User: The target is a ricin B lectin domain-containing protein from Morchella.

Target sequence: MSGGQEGTAHISLGEDNFLTEYTNHAVVGLGTKTEWHVKAYQITDDSPPLFMILMKSDGSTEERCLTLDTNPGESENNIMLEPPETPRPKTSQLWTFEEAIVMKRYPPIMLARIQSVARPWLSAAIGGNVPLPRLYQNIAGTPNEPGSESQRWRVDYMSLD

Starting minibinder: MKSFAEAFEEILLEVFEEASGSESPLSIALKARRRFERANPGSELTAEDRKAMYRVWDRFVDQ

In silico complex, binder last:
């Protein structure tokens, strides 16, 4: 079940492993709570809701968004931070929240897989000892078990639009 | 025996023929993905299946 709402949120694996930026990469676990602007992008009434997921670095007025690296090679499926493509975002800059569970409503906390429109059958996760999110094959399991879910992201809204 | 990629492409063509002339390729592909998932619930796609499906997806969405 697809989910998500437009607003500003912290995004994490578990309660403490926060998604943030390091150079041009998305990373987790550097201690920084980045405020992610979750912006809706609607194509049709029948499609799942699509989102851009954006942030501003300290001292910058430019937003950069989560962008899947689709170039063949060692960096393939890395999640980068790039300015949004104009006049329309690339599919690699559009995301869905899948298997979504609302854990709290006011303000919302959602637990969901984060999937790229460019590669819709994979999910963002952390593998091995590297704190770099990448896309991986979906792993079966319950989305609400605490502490062990590498593919279930907590989206903790600070405000809704 | 029909592969998952062949099944997905058939659904894509069905959705394409149902669509209005103004509907974007991305919108059509997203509808096809949802229809494919409803027809194939809980399917475990192999890496080979996903590669083949990505080729169908990319050819259609990148038009």
């Amino acid at each position: 079940m697809s989910g998500g709402q437009e607003g500003t949120a912290h995004i994490s694996l578990g309660e403490d492993n926060f998604l943030t930026e390091y150079t041009n990469h998305a990373v987790v676990g550097l201690g920084t709570k980045t405020e992610w602007h979750v912006k809706a992008y609607q194509i049709t009434d029948d499609s799942p809701p699509l989102f851009m997921i954006l942030m501003k670095s300290d001292g910058s007025t430019e937003e950069r968004c989560l962008t899947l690296d689709t170039n063949p090679g060692e960096s393939e499926n890395n999640i980068m931070l790039e300015p949004p493509e104009t006049p329309r975002p690339k599919t690699s800059q559009l995301w869905t929240f899948e298997e979504a569970i609302v854990m709290k409503r006011y303000p919302p906390i959602m637990l969901a897989r984060i999937q790229s429109v460019a590669r819709p059958w994979l999910s963002a996760a952390i593998g091995g000892n590297v704190p770099l999110p990448r896309l991986y094959q979906n792993i079966a399991g319950t989305p609400n078990e605490p502490g062990s879910e590498s593919q279930r992201w907590r989206v903790d809204y600070m405000s809704l639009d | 025996m029909k592969s998952f990629a062949e099944a997905f492409e058939e659904i894509l063509l069905e959705v394409f023929e149902e669509a209005s002339g103004s509907e974007s390729p991305l919108s059509i592909a997203l509808k096809a993905r949802r229809r494919f998932e409803r027809a194939n619930p809980g399917s475990e796609l192999t890496a080979e299946d996903r590669k083949a499906m990505y080729r169908v997806w990319d050819r259609f969405v990148d038009q």

Model: Structures and binding changes alike come from a computational model, not from measurement.

User: Binder Ser24 grazes target Ile43, and binder Tyr54 rests on target Arg119 and Trp121. How would you describe the impact of Ser24→Thr + Tyr54→Leu on binding?

Model: Negative, most likely, so the starting design remains the incumbent. No reliable bound structure emerges. Leucine may be a poor partner for the charged Arg119, but the two replacements cannot be separated.

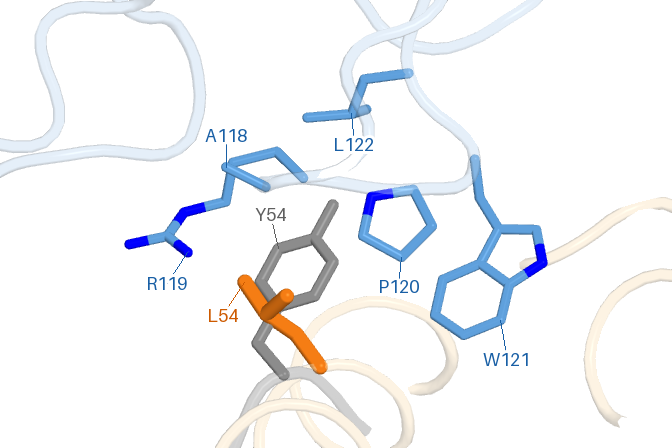
Tyr54→Leu near target Arg119 and Trp121, with the old side chain gray, the new one orange and target residues blue. In every panel, a dashed line is a polar contact in that particular model; only those that persist from model to model count as bonds in the text.

User: Arg38, in the binder's second helix, has no lasting target contact. Does Arg38→Glu favour binding or disfavour it?

Model: Favours it, by prediction, and this becomes the incumbent. Glu38 makes no lasting contact either, though binder Glu37 gains a hydrogen bond to target Trp121 and binder Leu26 leaves target Thr91. Any benefit seems indirect.

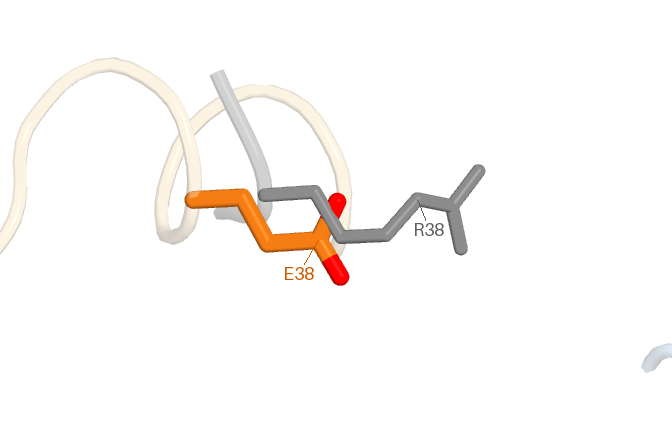
Arg38→Glu, with no target residue close enough to draw.

User: Binder Ser27 brushes target Thr44 and Ser47. Binder Arg33 salt-bridges to target Glu98 and lies against Pro120 and Trp121. Does Ser27→Leu + Arg33→Lys improve complementarity?

Model: Yes, predicted binding improves, and both are kept. Leu27 meets target Ile43, while Lys33 retains the packing without the salt bridge. Added hydrophobic contact may outweigh that loss, though neither replacement is isolated.

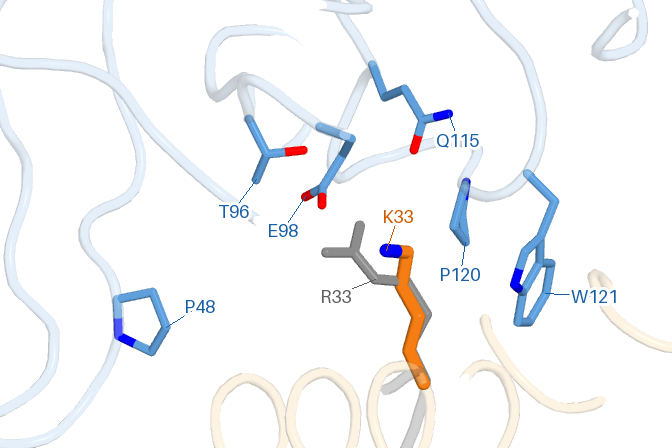
Arg33→Lys near target Glu98, Gln115, Pro120 and Trp121.

User: Binder Leu30 touches target Leu50, and the binder's loop residue Leu45 touches target Trp121. Would you expect Leu30→Met + Leu45→Ser to destabilise the complex?

Model: Yes, it is likely much less stable, so the incumbent stays. Met30 still reaches Leu50, but Ser45 loses Trp121, as does binder Glu37. Uncovering that large indole ring is a plausible cause, although methionine may contribute.

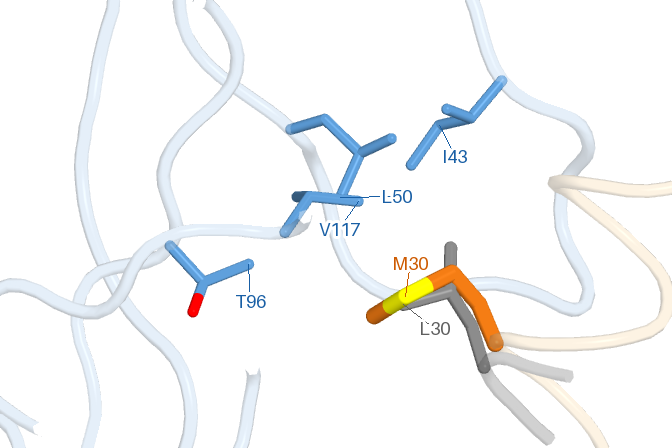
Leu30→Met near target Ile43, Leu50 and Val117.

User: Tyr54, in the binder's third helix, now lies along target Arg119 through Leu122 and hydrogen-bonds to the Pro120 backbone. I'm deciding whether to order Tyr54→Ser. Does it bind better or worse than the incumbent?

Model: Far worse, by prediction, and it is dropped. The model finds no dependable placement. Serine probably gives up the ring's broad contact and offers little in exchange.

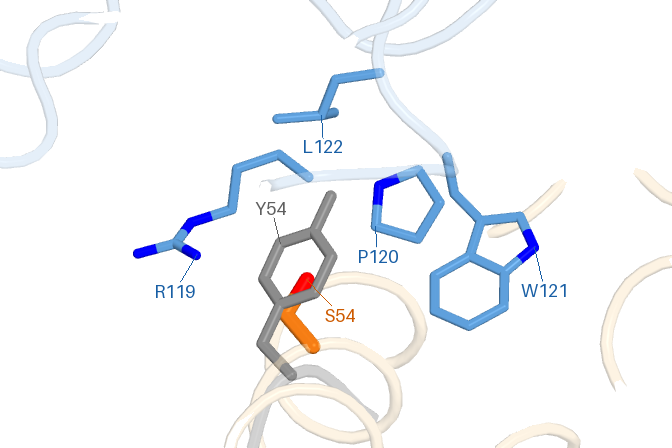
Tyr54→Ser beside target Arg119, Pro120, Trp121 and Leu122.

User: Binder Ser20 and Arg55 have no stable target contacts, while Tyr54 lines that same target loop. What is the impact of Ser20→Asp + Tyr54→Ser + Arg55→Lys?

Model: Strongly negative, most likely, leaving the incumbent in place. The binding mode is again uncertain. Ser54 alone produces a large predicted loss, and the other replacements do not appear to rescue it.

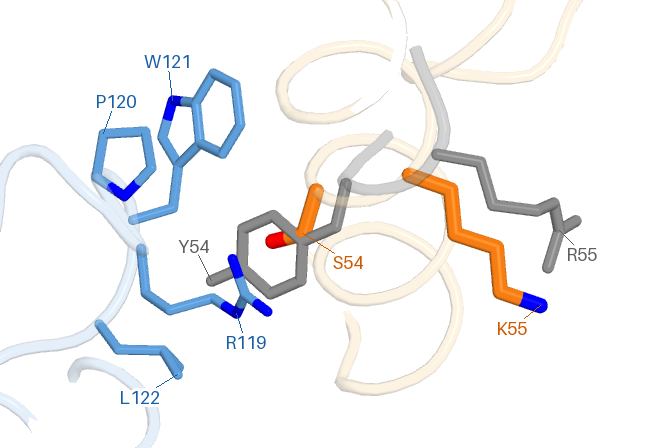
Tyr54→Ser + Arg55→Lys near target Arg119 through Leu122.

User: Leu26, in the binder's second helix, sits against target Ile43. Does Leu26→Phe favour binding or disfavour it?

Model: Disfavours it heavily in the model, so leucine stays. No convincing complex forms. A rigid phenyl ring may be too bulky for this spot.

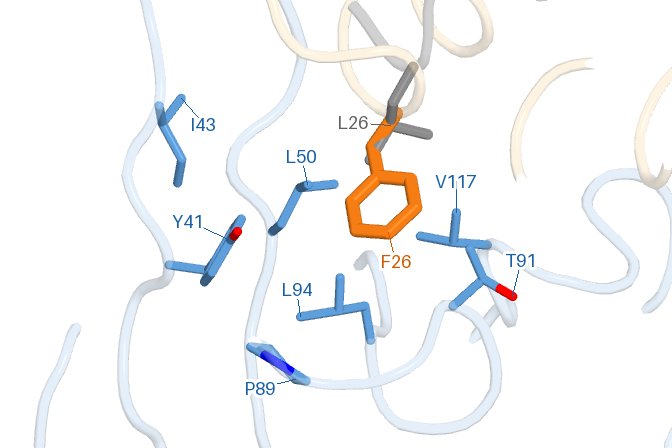
Leu26→Phe among target Ile43, Leu50, Thr91, Leu94 and Val117.

User: Binder Phe36 and Glu37 both touch target Trp121, and Glu37 hydrogen-bonds to it. Does Phe36→Val + Glu37→Arg improve complementarity?

Model: No, predicted binding worsens sharply, and neither is kept. The binder has no well-defined placement. Valine offers less surface to the tryptophan and arginine cannot accept its hydrogen bond, so either could be responsible.

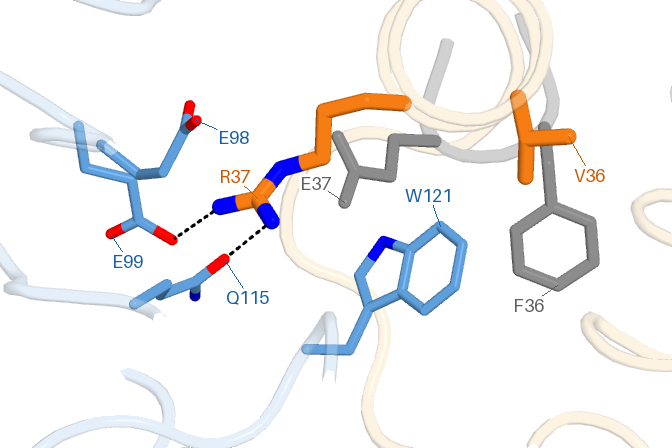
Phe36→Val + Glu37→Arg near target Glu98, Gln115 and Trp121.

User: Binder Leu27 contacts target Ile43, Tyr54 runs along target Arg119 through Leu122, and Arg59 has no regular partner. Would you expect Leu27→Gly + Tyr54→Asp + Arg59→Asp to destabilise the complex?

Model: No, it is likely much more stable, and this is the new incumbent. Asp54 forms a salt bridge with target Arg119 and a hydrogen bond with Trp121, where binder Glu37 lets go. Gly27 hardly reaches the target and Asp59 stays unengaged. Binder Lys33 also gains a hydrogen bond to target Gln115. A carboxylate may supply the charge pairing that leucine and serine cannot, though three replacements share this result.

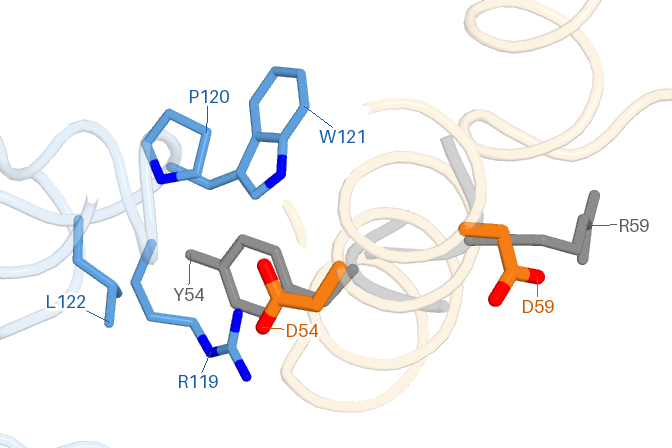
Tyr54→Asp + Arg59→Asp near target Arg119 and Trp121.

User: Binder Glu23 touches target Thr44 and sits near the like-charged Asp46, while binder Leu26 now contacts target Val117. Would Glu23→Lys + Leu26→Asn bind better or worse, if I ordered it?

Model: Much worse, the model predicts, so the incumbent holds. Lys23 gains a salt bridge to Asp46, but Asn26 only skims its neighbours, and binder Asp54 loses its Trp121 hydrogen bond. A polar amide in a largely hydrophobic patch may cost more than the charge pair returns.

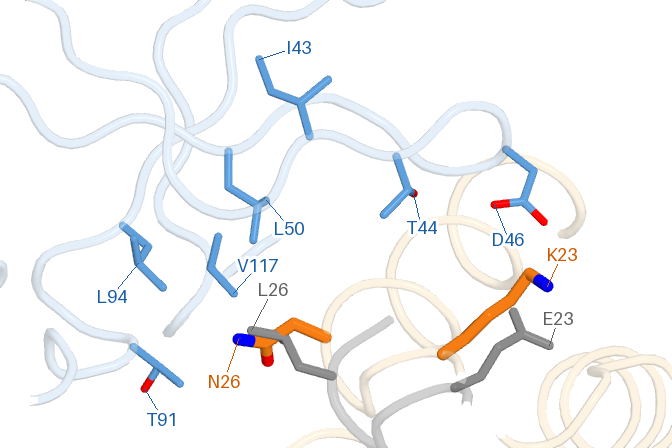
Glu23→Lys + Leu26→Asn near target Asp46, Leu50, Leu94 and Val117.

User: Binder Thr46 has no persistent target contact, and Val61 just reaches target Thr91. How would you describe the impact of Thr46→Ser + Val61→Leu?

Model: Negligible, most likely, and the incumbent is unchanged. Neither new side chain holds a target contact, suggesting that both positions are peripheral.

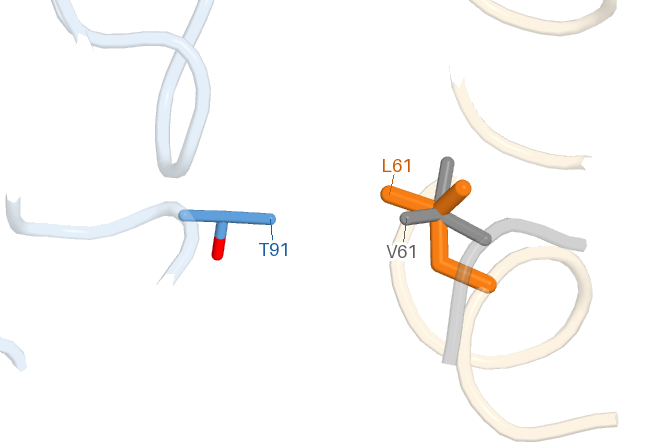
Val61→Leu near target Thr91.

User: Binder Asp54 bonds to target Arg119 and Trp121. Binder Trp57 covers target Val117 and Pro120 and hydrogen-bonds to the Val117 backbone. Does Asp54→Ser + Trp57→Tyr favour binding or disfavour it?

Model: Disfavours it greatly, by prediction, and both are discarded. Ser54 still touches Arg119 but loses the salt bridge and hydrogen bond. Tyr57 keeps the backbone bond, yet binder Phe36 and Leu45 leave Trp121. The hold on this target loop probably loosens at several points.

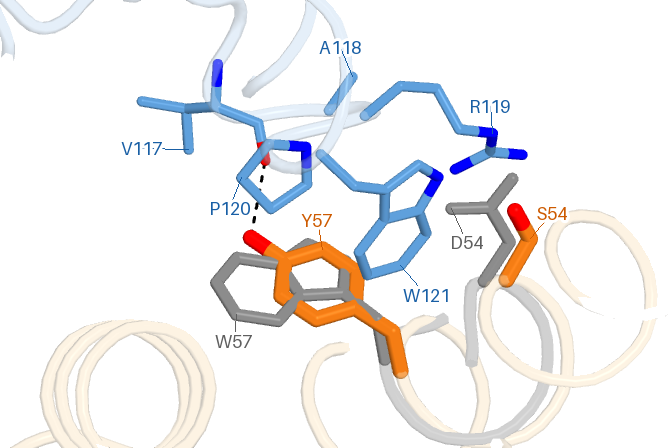
Asp54→Ser + Trp57→Tyr beside target Val117 through Trp121.

User: Does Trp57→Tyr alone, at that Val117 and Pro120 contact, improve complementarity?

Model: No, modelled binding worsens, so tryptophan stays. Tyr57 keeps the hydrogen bond and the Pro120 contact but no longer packs against Val117, suggesting that the larger ring matters. The loss is milder than with Ser54 included, which supports a role for Asp54.

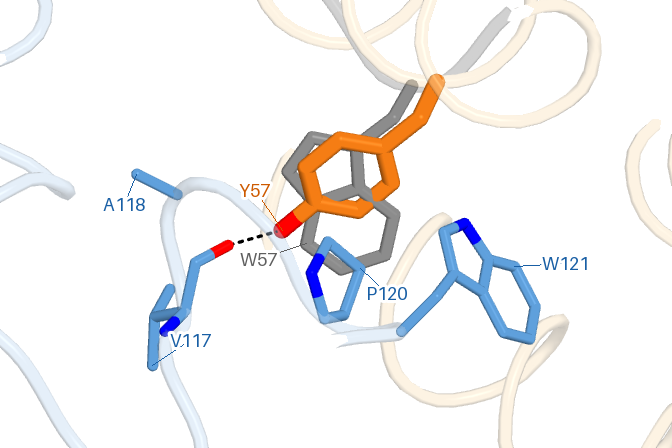
Trp57→Tyr near target Val117, Pro120 and Trp121.

User: Met53, in the binder's third helix, leans on target Trp121. Would you expect Met53→Phe to destabilise the complex?

Model: Yes, severely, according to the model, and it is not adopted. Phe53 still touches Trp121, but binder Lys33 and Asp54 lose their hydrogen bonds to target Gln115 and Trp121. The stiff ring may disturb an arrangement that flexible methionine accommodates.

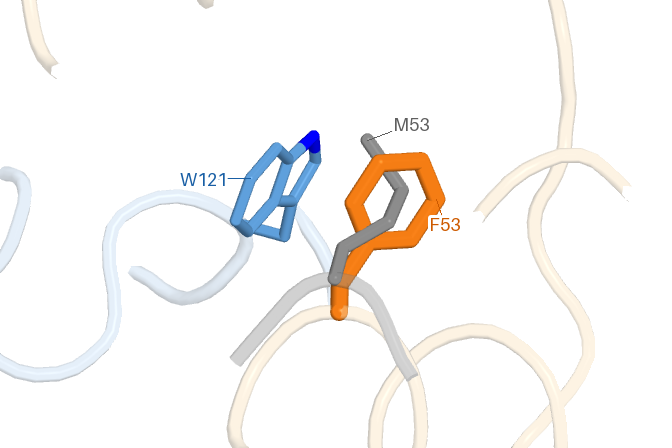
Met53→Phe against target Trp121.

User: Binder Lys33 hydrogen-bonds to target Gln115 and lies across Pro120 and Trp121. Is Lys33→Met worth ordering over the incumbent?

Model: No, predicted binding drops steeply, so lysine stays. Met33 preserves the packing but loses the hydrogen bond, and binder Phe8 and Phe36 come away from Trp121. This position seems to need a charged tip as well as a nonpolar stem.

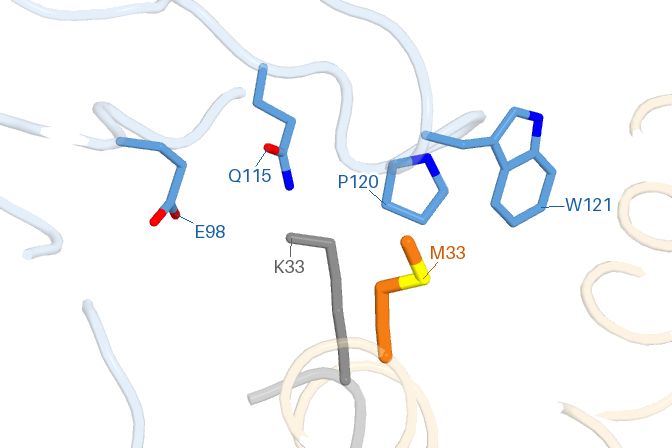
Lys33→Met near target Glu98, Gln115, Pro120 and Trp121.

User: Binder Lys31 forms a salt bridge with target Asp46. What is the impact of Lys31→Arg?

Model: Negligible, most likely, so the incumbent stands. Arg31 rests on target Ser47 instead, which suggests that the salt bridge is replaceable.

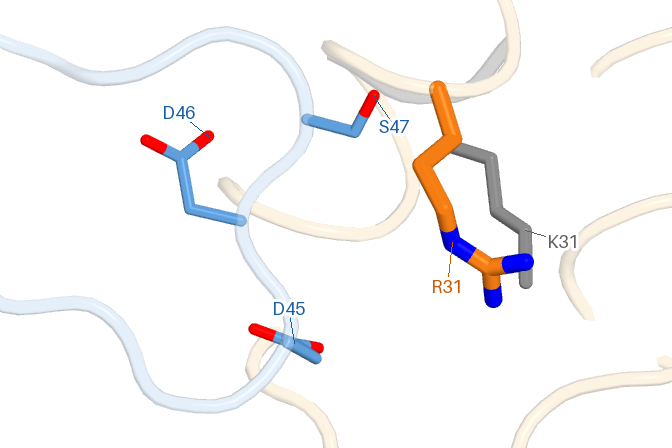
Lys31→Arg near target Asp45, Asp46 and Ser47.

User: With binder Lys31 on target Asp46 and Met53 on target Trp121, does Lys31→Ala + Met53→Phe favour binding or disfavour it?

Model: Disfavours it strongly in the prediction, and neither carries forward. Ala31 loses contact, while Phe53 stays on Trp121 and the same two hydrogen bonds disappear. Phe53 alone gives a large loss, so alanine's share is unclear.

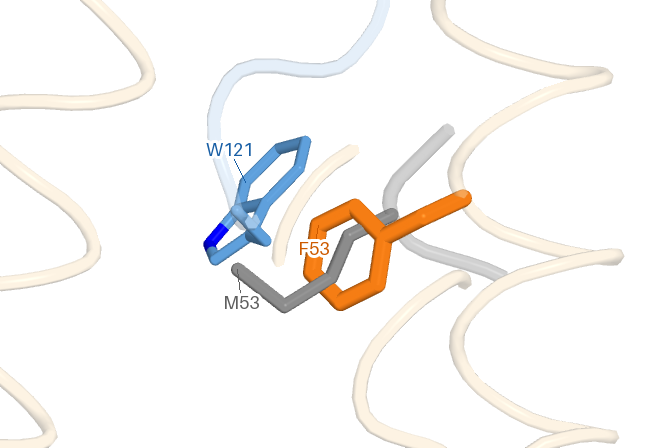
Met53→Phe beside target Trp121.

User: The binder's loop residue Ser24 grazes target Ile43, and binder Gly27 only brushes target Ile43 and Ser47. Does Ser24→Pro + Gly27→Leu improve complementarity?

Model: Yes, predicted binding improves, and both are kept. Pro24 settles against target Ile43 and Thr44, and Leu27 against Ile43 and Ser47. Binder Arg34 also bonds to target Ser2 and Glu98. Fuller nonpolar cover of Ile43 probably helps, hinting that the earlier glycine candidate gained through its other replacements.

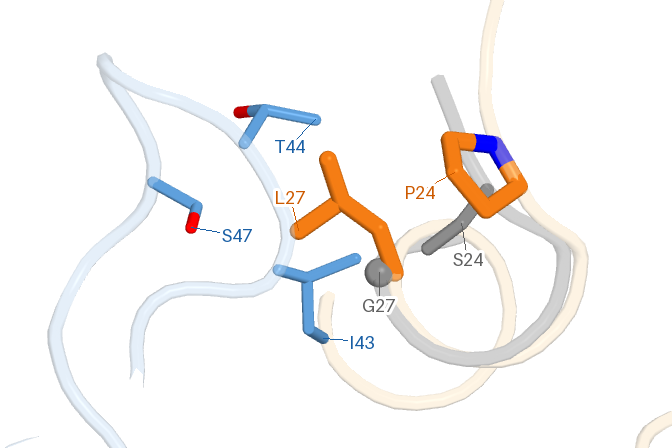
Ser24→Pro + Gly27→Leu against target Ile43, Thr44 and Ser47.

User: Which design is best overall, and what does this target want?

Model: That last candidate is best, with predicted binding far better than at the start.

Final sequence: MKSFAEAFEEILLEVFEEASGSEPPLLIALKAKRRFEEANPGSELTAEDRKAMDRVWDDFVDQ

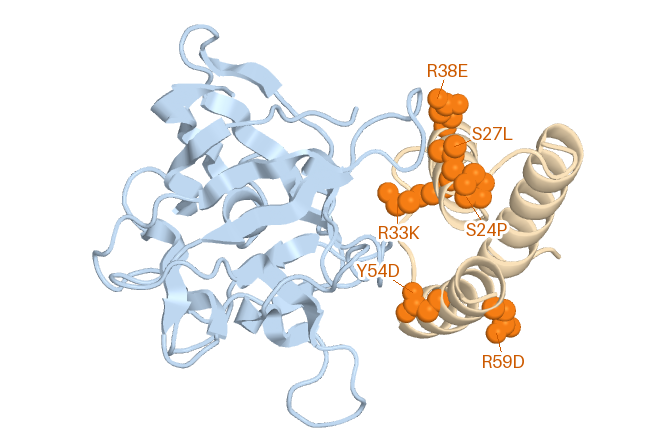
The final complex, with the target pale blue, the binder pale orange and side chains that differ from the start as orange spheres.

The predictions favour a close fit around the target loop from Val117 to Leu122. Binder Phe8, Phe36, Leu45, Arg50 and Met53 surround Trp121, while Trp57 covers Val117 and Pro120. Acidic side chains at binder positions 54 and 58 pair with target Arg119, and Lys33 combines packing with a hydrogen bond to target Gln115.

At the neighbouring patch around target Ile43 and Leu50, they favour moderately sized nonpolar residues: Pro24, Leu26, Leu27 and Leu30. Several of these preferences rest on combined replacements or unvaried contacts. Binder positions 31, 46 and 61 appear to tolerate conservative changes.

The model argues against phenylalanine at binder positions 26 or 53, serine at 54, tyrosine at 57 and methionine at 33. Less directly, it discourages a polar residue at 26 and smaller side chains at 36 or 45 that would leave target Trp121 uncovered.